# Fitting a minibinder to a helical surface of ClpA

How can a binder cover an exposed helix whose face mixes small and greasy side chains with long polar and charged ones? It must bury nonpolar surface without crowding it, and offer partners to any polar groups it takes out of water. That was the problem at this site on ClpA, the ATP-binding subunit of the ATP-dependent Clp protease from Streptomyces.

Target sequence: MQSRTPFSGQAGTAGPAGPSGPGGPAGLDGADAAVRGAGASAVGLSDELTSVIAAARRRAQRDGDRQIDTAHLLHTLLETVPCVAASLEGGPTQVARLLGYLAQRTIGYGLSWYGTVEDSGAVPRMREGGAHWSPTVEAAVARAGERARARGAVLAQGFDLFVAVTDDRECRAVEVLHRAGVDLDSLALRLAAESARLATEVARSQLDDGPVNG

Starting minibinder, 91 residues: SNEDYFLFMILSKDDDLLEKILEKFFELHEKGELNEESVRKVLEEFKDDLFELFKKKGGDEERFDKSFEVLIDAFTFFYVEMGLPPFFRRR

A model of the two together, with the target as the first chain:
Amino acid sequence: MQSRTPFSGQAGTAGPAGPSGPGGPAGLDGADAAVRGAGASAVGLSDELTSVIAAARRRAQRDGDRQIDTAHLLHTLLETVPCVAASLEGGPTQVARLLGYLAQRTIGYGLSWYGTVEDSGAVPRMREGGAHWSPTVEAAVARAGERARARGAVLAQGFDLFVAVTDDRECRAVEVLHRAGVDLDSLALRLAAESARLATEVARSQLDDGPVNG
Amino acid sequence: SNEDYFLFMILSKDDDLLEKILEKFFELHEKGELNEESVRKVLEEFKDDLFELFKKKGGDEERFDKSFEVLIDAFTFFYVEMGLPPFFRRR
């Protein structure tokens, strides 16, 4: 039933990689660090994933949050990456519950973790110039790159980040998912199945190209 | 759009309308009268405004009723089942 590859789901097809590529210092510091950390075999970030990270930064800045955390990433992934929303077993009701819980952070108050930092074993450091990535976000972005590479892609997609975030069972995004009623073990199985399907599509594409005219 | 959660998504970005709705929930919450029935009643009072917002943002009119029910379910979940306070904070 689910035979369609969405969009240009193969990360091997490069989008515009010009000025937004690796090595830029500015508003994508964490993304750039992740790419640099992967060395010569690094995968880049797709336009989709770059946009997700930029939008999460704007969300954190707009709300006056000290860090960009995985809850900001989750919020943006749900709003802008259709396959993320589609991966939720509970369907549209579950998506709305997640979006509403995440909105409590930005339009409500009294949340127990408001004003705190993700992975805080350390006292938060206030910095001029805006929000910085939490260490957990940095790790998730690096892991998204590793996952794309493992499936044979050259660009990490929003889906790769979502899987990386949900794999970290102690992150703020997973707390949000759990509080909104997501069965994390079922989600992990669904994401693993989709990851395997995407890897198979990449392998089939390479075989079709290779054997015909090498 | 075609997504059943589309109304919730566009409402969450409309500060003026959302504030009005949450003010009604807050009034009920303070009286101990916020429940599944009263959440629905409040949202029904705003249904025309919600429908106009839905159309303005490109919602498929045939899908409005389903999107409205998803919205009711989500607000019932947050403010009744989970007991989150129905506060509104402008950014």
């Amino acid at each position: 039933m689910q035979s369609r590859t969405p969009f240009s789901g193969q990360a091997g097809t490069a989008g515009p990689a010009g000025p937004s590529g690796p090595g830029g210092p500015a508003g994508l510091d964490g993304a750039d660090a992740a790419v640099r950390g992967a060395g010569a075999s690094a995968v880049g970030l797709s336009d989709e994933l770059t946009s997700v990270i930029a939008a999460a930064r704007r969300r954190a800045q707009r709300d006056g949050d000290r860090q960009i955390d995985t809850a900001h990433l989750l919020h943006t992934l749900l709003e802008t990456v259709p396959c993320v929303a589609a991966s939720l077993e509970g369907g549209p009701t579950q998506v709305a519950r997640l979006l509403g819980y995440l909105a409590q952070r930005t339009i409500g108050y009294g949340l127990s973790w408001y004003g705190t930092v993700e992975d805080s074993g350390a006292v938060p450091r206030m910095r001029e110039g805006g929000a910085h990535w939490s260490p957990t976000v940095e790790a998730a972005v690096a892991r998204a790159g590793e996952r794309a590479r493992a499936r044979g892609a050259v660009l990490a997609q929003g889906f790769d980040l979502f899987v990386a975030v949900t794999d970290d069972r102690e992150c703020r995004a997973v707390e949000v998912l759990h509080r909104a009623g997501v069965d994390l073990d079922s989600l992990a199985l669904r994401l693993a199945a989709e990851s395997a399907r995407l890897a198979t599509e990449v392998a089939r594409s390479q075989l079709d190209d290779g054997p015909v005219n090498g | 759009s075609n997504e059943d959660y589309f109304l919730f998504m566009i409402l969450s970005k409309d500060d003026d309308l959302l504030e009005k709705i949450l003010e009604k929930f807050f009034e009920l919450h303070e009286k101990g009268e916020l429940n599944e029935e009263s959440v629905r009643k409040v949202l029904e009072e705003f249904k025309d405004d919600l429908f106009e917002l839905f159309k303005k943002k490109g919602g498929d009119e045939e899908r409005f009723d389903k999107s409205f029910e998803v919205l009711i379910d989500a607000f019932t979940f947050f403010y009744v089942e989970m007991g989150l306070p129905p506060f509104f904070r402008r950014r």

In the starting design, the binder's first and fourth helices lay against the target helix that carries Pro92 through Ile107, and its C-terminal loop reached the target's Ile107 and Tyr109. All structures and outcomes here were computed rather than measured, so experiments might tell a different story. Each variant was made from the best design so far and compared with it, and every change refers to a binder residue.

## Polar contacts on helices 1 and 4

The K13A variant ranked far lower than the starting design. Lys13, on the binder's first helix, had formed a salt bridge with the target's Glu79, which alanine has neither the reach nor the charge to make. Losing that pair was a plausible cause, although the variant could not be placed reliably on the target. Lys13 stayed.

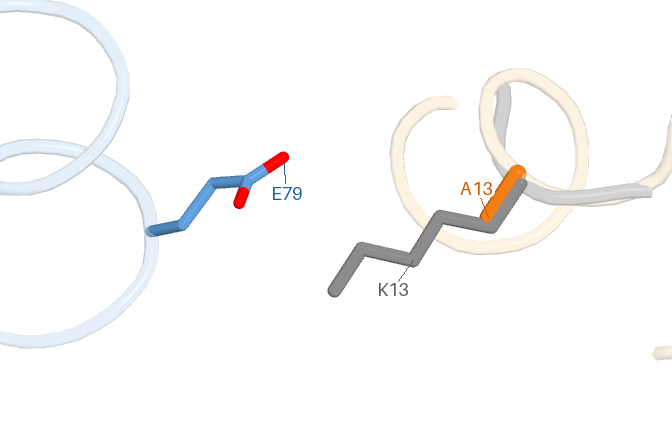
K13A near the target's Glu79, with the variant laid onto the earlier design's pose, the old side chain in gray, the new one in orange and the target residue in blue. Each close-up shows one of several predicted models, with close polar atoms joined by dashes; the text goes by what most predictions agree on, which may be fewer bonds.

With Y79N, the binder was predicted to bind worse. Its Tyr79, on helix 4, had rested against the target's Gln104 and hydrogen-bonded to it. Asparagine can also form hydrogen bonds, but may have been too short to do so here. No trustworthy arrangement of the complex emerged to check this, and tyrosine was retained.

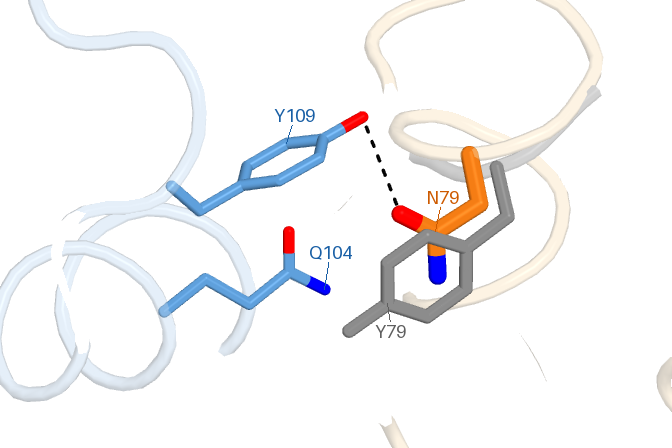
Y79N beside the target's Gln104 and Tyr109.

## Along the target helix

F78L ranked far higher and became the best design so far. On binder helix 4, Phe78 had lain against the target's Arg97 and Gly100, whereas Leu78 met Gly100 and Tyr101. Glycine leaves a shallow hollow on a helix, and a branched leucine may have settled into it more easily than a broad, rigid ring. Shape can matter more than size when both options are hydrophobic.

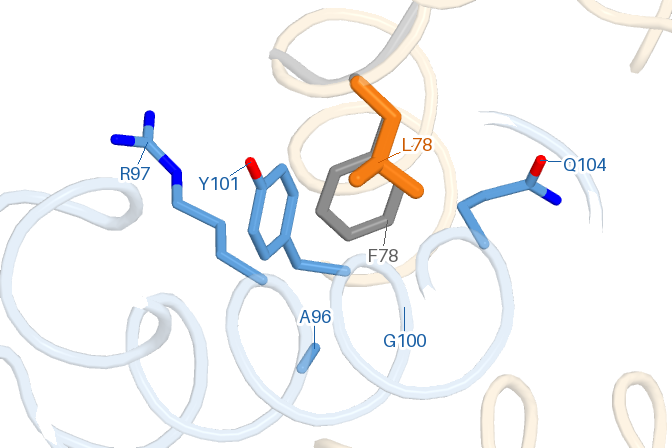
F78L among the target's Ala96, Arg97, Gly100, Tyr101 and Gln104.

M9R+L84V, made on that Leu78 design, ranked lower and was dropped. Met9 on binder helix 1 had touched the target's Glu79 and Leu99, but arginine found no lasting partner, even with an acid nearby. In the binder's C-terminal loop, shortening Leu84 to valine preserved contact with the target's Gln104 and gave up Tyr101. Both changes removed packing, so either could have been responsible.

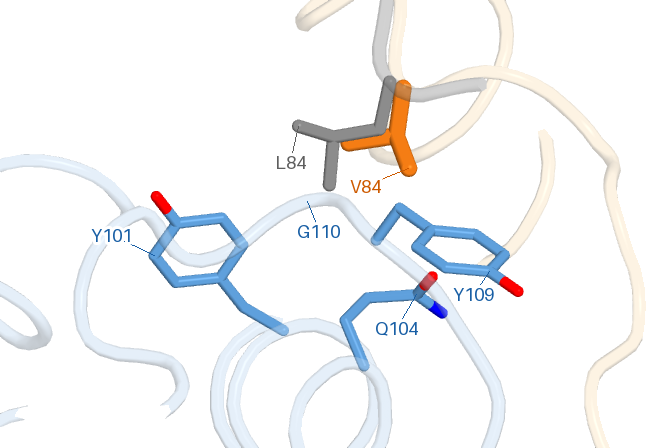
L84V with the target's Tyr101, Gln104, Tyr109 and Gly110.

For D4L+Y79F, predicted binding was far worse, and neither change was kept. The binder's Asp4, in its N-terminal loop, had sat against the target's Pro92, while Tyr79 had hydrogen-bonded to the target's Gln104. Phenylalanine keeps the ring but lacks the hydroxyl, which suggests that this bond mattered. However, the variant had no dependable bound structure, and D4L may have contributed.

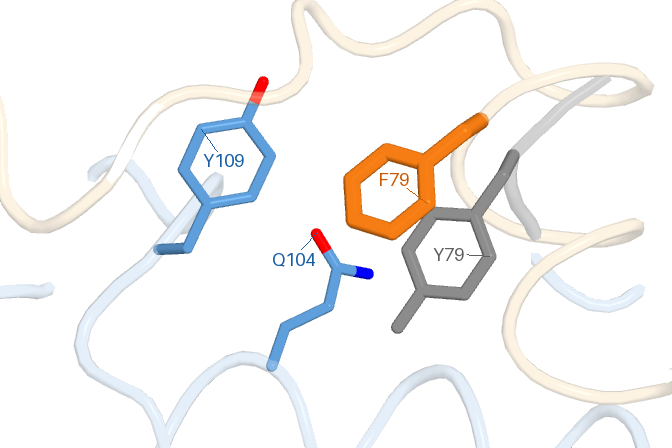
Y79F next to the target's Gln104 and Tyr109.

The F77W variant was predicted to bind better and was carried forward. Phe77 on binder helix 4 had contacted the target's Arg97 and Ala180. Tryptophan held on to both and also reached Tyr101, so its larger ring system probably helped by covering more of the target in this version of the binder.

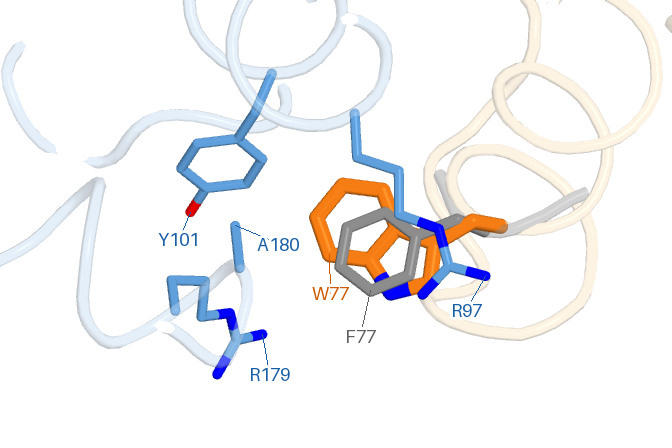
F77W facing the target's Arg97, Tyr101, Arg179 and Ala180.

## The binder's C-terminal loop

R89K left the ranking about where it was. The binder's Arg89 had hydrogen-bonded to the backbone of the target's Arg105, paired its own backbone with that of Ile107, and leaned on Ile107 and Tyr109. Lysine kept the positive charge but made no persistent contact. The contacts did not explain why this cost so little, and Arg89 remained.

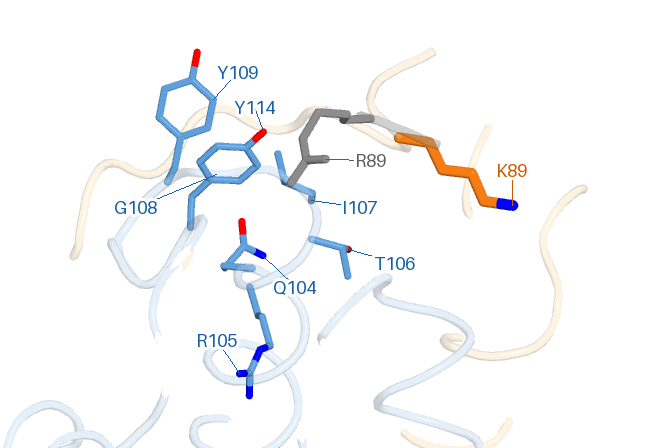
R89K alongside the target's Gln104 through Tyr109, and Tyr114.

## Where helices 1 and 4 flank the target

S12L+L71A ranked higher, and both changes entered the best design so far. Ser12 on binder helix 1 had made no stable contact, whereas Leu12 lay across the target's Leu99, Gly100 and Ala103, although the binder's Phe8 lost touch with Leu99. Position 71 on binder helix 4 did not engage the target as either leucine or alanine. The new hydrophobic packing was the likelier source of the gain, but neither change was tested alone.

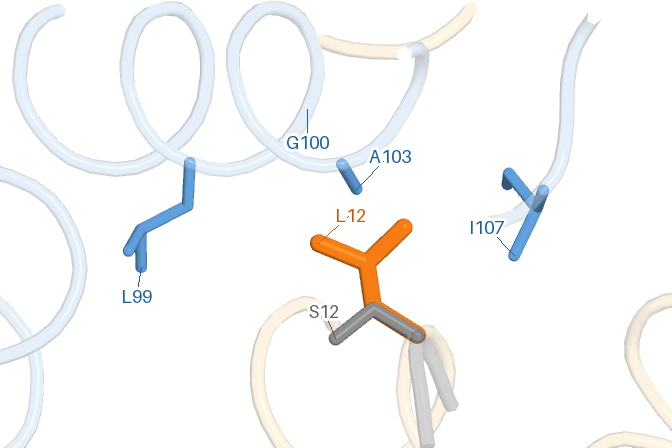
S12L against the target's Leu99, Gly100, Ala103 and Ile107.

W77Q+Y79S was predicted to bind far worse and was set aside. It replaced two aromatic residues on binder helix 4 with smaller polar ones, presumably sacrificing packing against the target's Arg97, Tyr101 and Ala180 along with the hydrogen bond to Gln104. The modelled complex was too uncertain to show new contacts, and the two effects could not be separated.

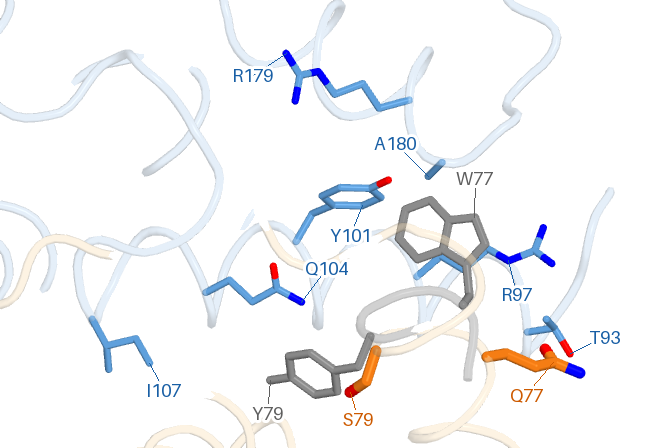
W77Q+Y79S with the target's Thr93, Arg97, Tyr101, Gln104, Ile107, Arg179 and Ala180.

## Around the target's Arg97

E81D made little difference to predicted binding, so Glu81 stayed. This residue on binder helix 4 had only grazed the target's Arg97, and the shorter aspartate had no regular partner. Elsewhere, the binder's Val70 and Arg89 stopped packing against the target's Pro92 and Ile107, respectively. These contacts apparently contributed little.

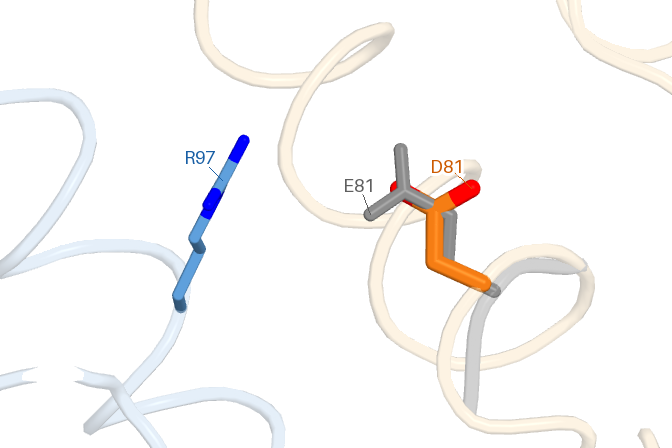
E81D near the target's Arg97.

The pair A74E+E81D ranked far lower and was discarded. Because E81D alone had been tolerated, A74E was the probable cause. Ala74 on binder helix 4 had nestled against the target's Ala96, while glutamate instead formed a salt bridge with Arg97. Asp81 again had no partner.

The binder's N-terminal contacts also shifted. Its Asp4 left the target's Pro92, its Tyr5 traded the target's Ala85 and Val95 for packing and a hydrogen bond with Thr93, and its Met9 gained the target's Ala96. A longer side chain at a close approach seems to have disturbed the fit by more than a salt bridge could repay.

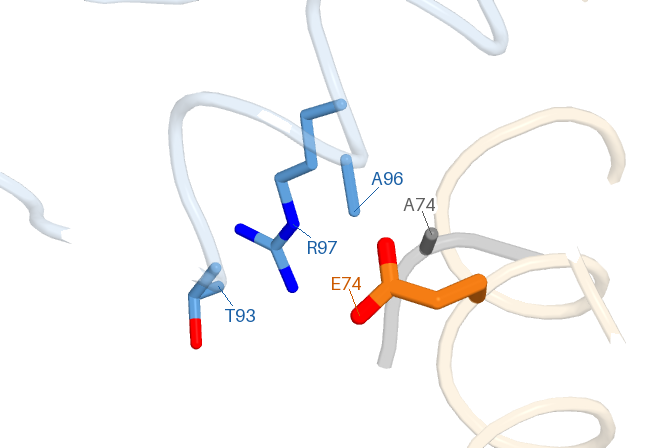
A74E opposite the target's Thr93, Ala96 and Arg97.

D15E+D73N ranked about level with the best design so far and was not adopted. On binder helix 2, Glu15 reached the target's Arg62 in a salt bridge that Asp15 had not made. On helix 4, Asn73 still touched the target's Thr93, but a hydrogen bond to Arg97 replaced the salt bridge made by Asp73. A gain and a loss may have cancelled, or both may have been minor.

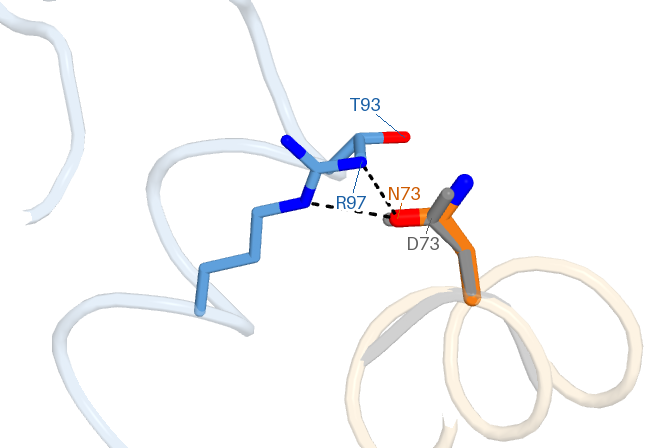
D73N beside the target's Thr93 and Arg97.

After W77F, predicted binding was essentially unchanged, and Trp77 was retained. Phenylalanine again contacted the target's Arg97 and Ala180 without reaching Tyr101. In the binder's loop, Arg91 gained a backbone hydrogen bond with the target's Thr106, while Arg89 lost its bond to that residue and its packing against Ile107. Tryptophan's earlier advantage therefore seemed to depend on the rest of the binder, which by now included S12L+L71A.

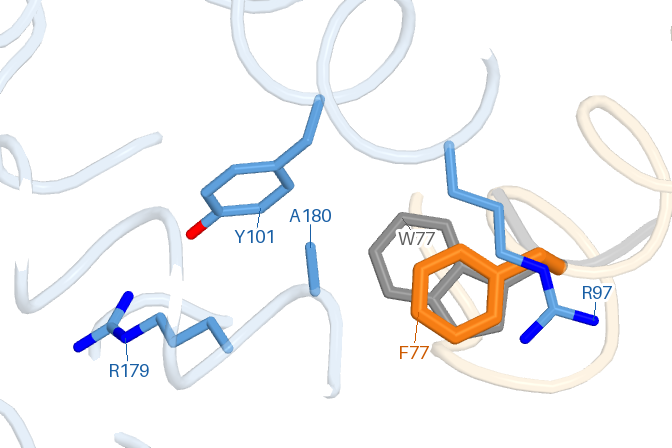
W77F with the target's Arg97, Tyr101, Arg179 and Ala180.

## Toward either end of the target helix

F87T had no clear effect on the ranking. Phe87 in the binder's loop had rested on the target's Tyr109, whereas threonine merely brushed Ile107, Gly108 and Tyr109. The aromatic contact appeared dispensable, but with nothing gained, Phe87 stayed.

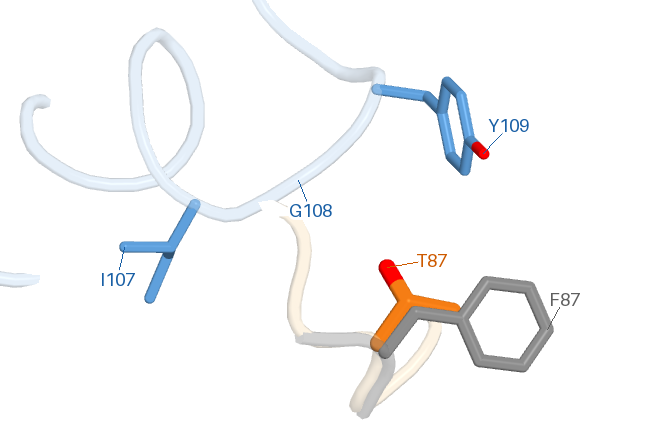
F87T near the target's Ile107, Gly108 and Tyr109.

The D4S+A74L variant was predicted to bind far worse and was not kept. The binder's Ser4 lacked the contact Asp4 had made with the target's Pro92. Leu74 touched the target's Arg97 as well as Ala96, yet the binder's Tyr5 came away from Ala85 and Val95, and its Phe8 from Ala96. The resemblance to the Glu74 variant suggests that bulk at position 74 unseated helix 1, although a role for D4S could not be excluded.

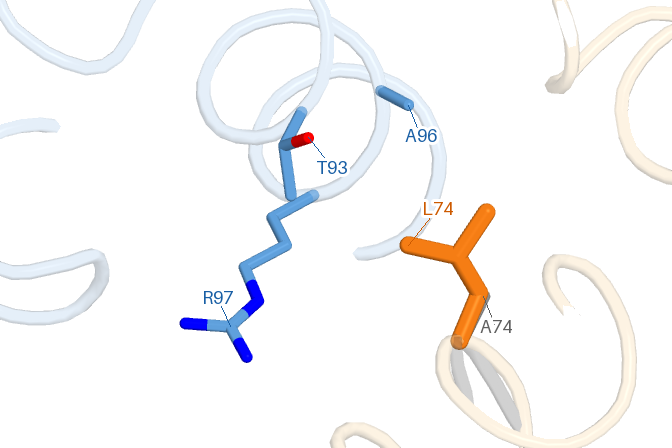
A74L with the target's Thr93, Ala96 and Arg97, the old binder laid onto the new pose.

## The whole interface

The best design overall carried S12L+L71A+F77W+F78L. It ranked far higher than the start, and its interface was predicted with confidence.

Final sequence: SNEDYFLFMILLKDDDLLEKILEKFFELHEKGELNEESVRKVLEEFKDDLFELFKKKGGDEERFDKSFEVAIDAFTWLYVEMGLPPFFRRR

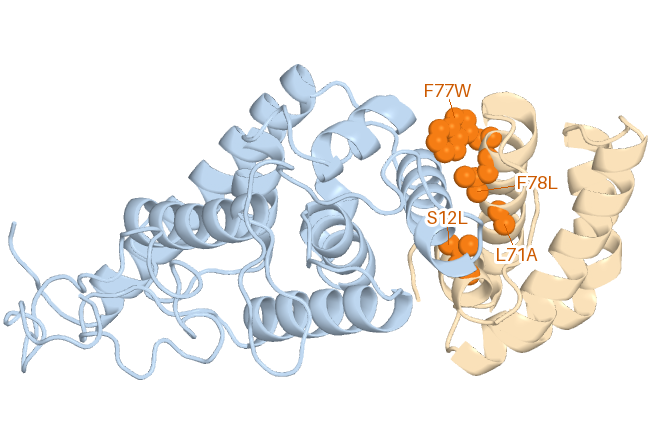
The final complex, with the target in pale blue, the binder in pale orange and the side chains that differ from the start as orange spheres.

The predictions favor a binder that fits hydrophobic side chains closely around the target's Gly100. Leucine at binder position 78 had the clearest support, and leucine at 12 was favored in company with Ala71. Position 77 suited an aromatic ring, with tryptophan matching or beating phenylalanine. Around this core, the predictions favor Lys13 to pair with the target's Glu79 and Tyr79 to hydrogen-bond with its Gln104. They also favor keeping the packing of the binder's Met9 and Leu84, though these were changed only together.

The substitutions tried at binder positions 15, 73, 81, 87 and 89 were tolerated without benefit. The changes to avoid, by these predictions, are stripping the side chain from Lys13, replacing Tyr79 and probably enlarging Ala74, where both charged and greasy replacements gained a local contact while helix 1 lost part of its original packing.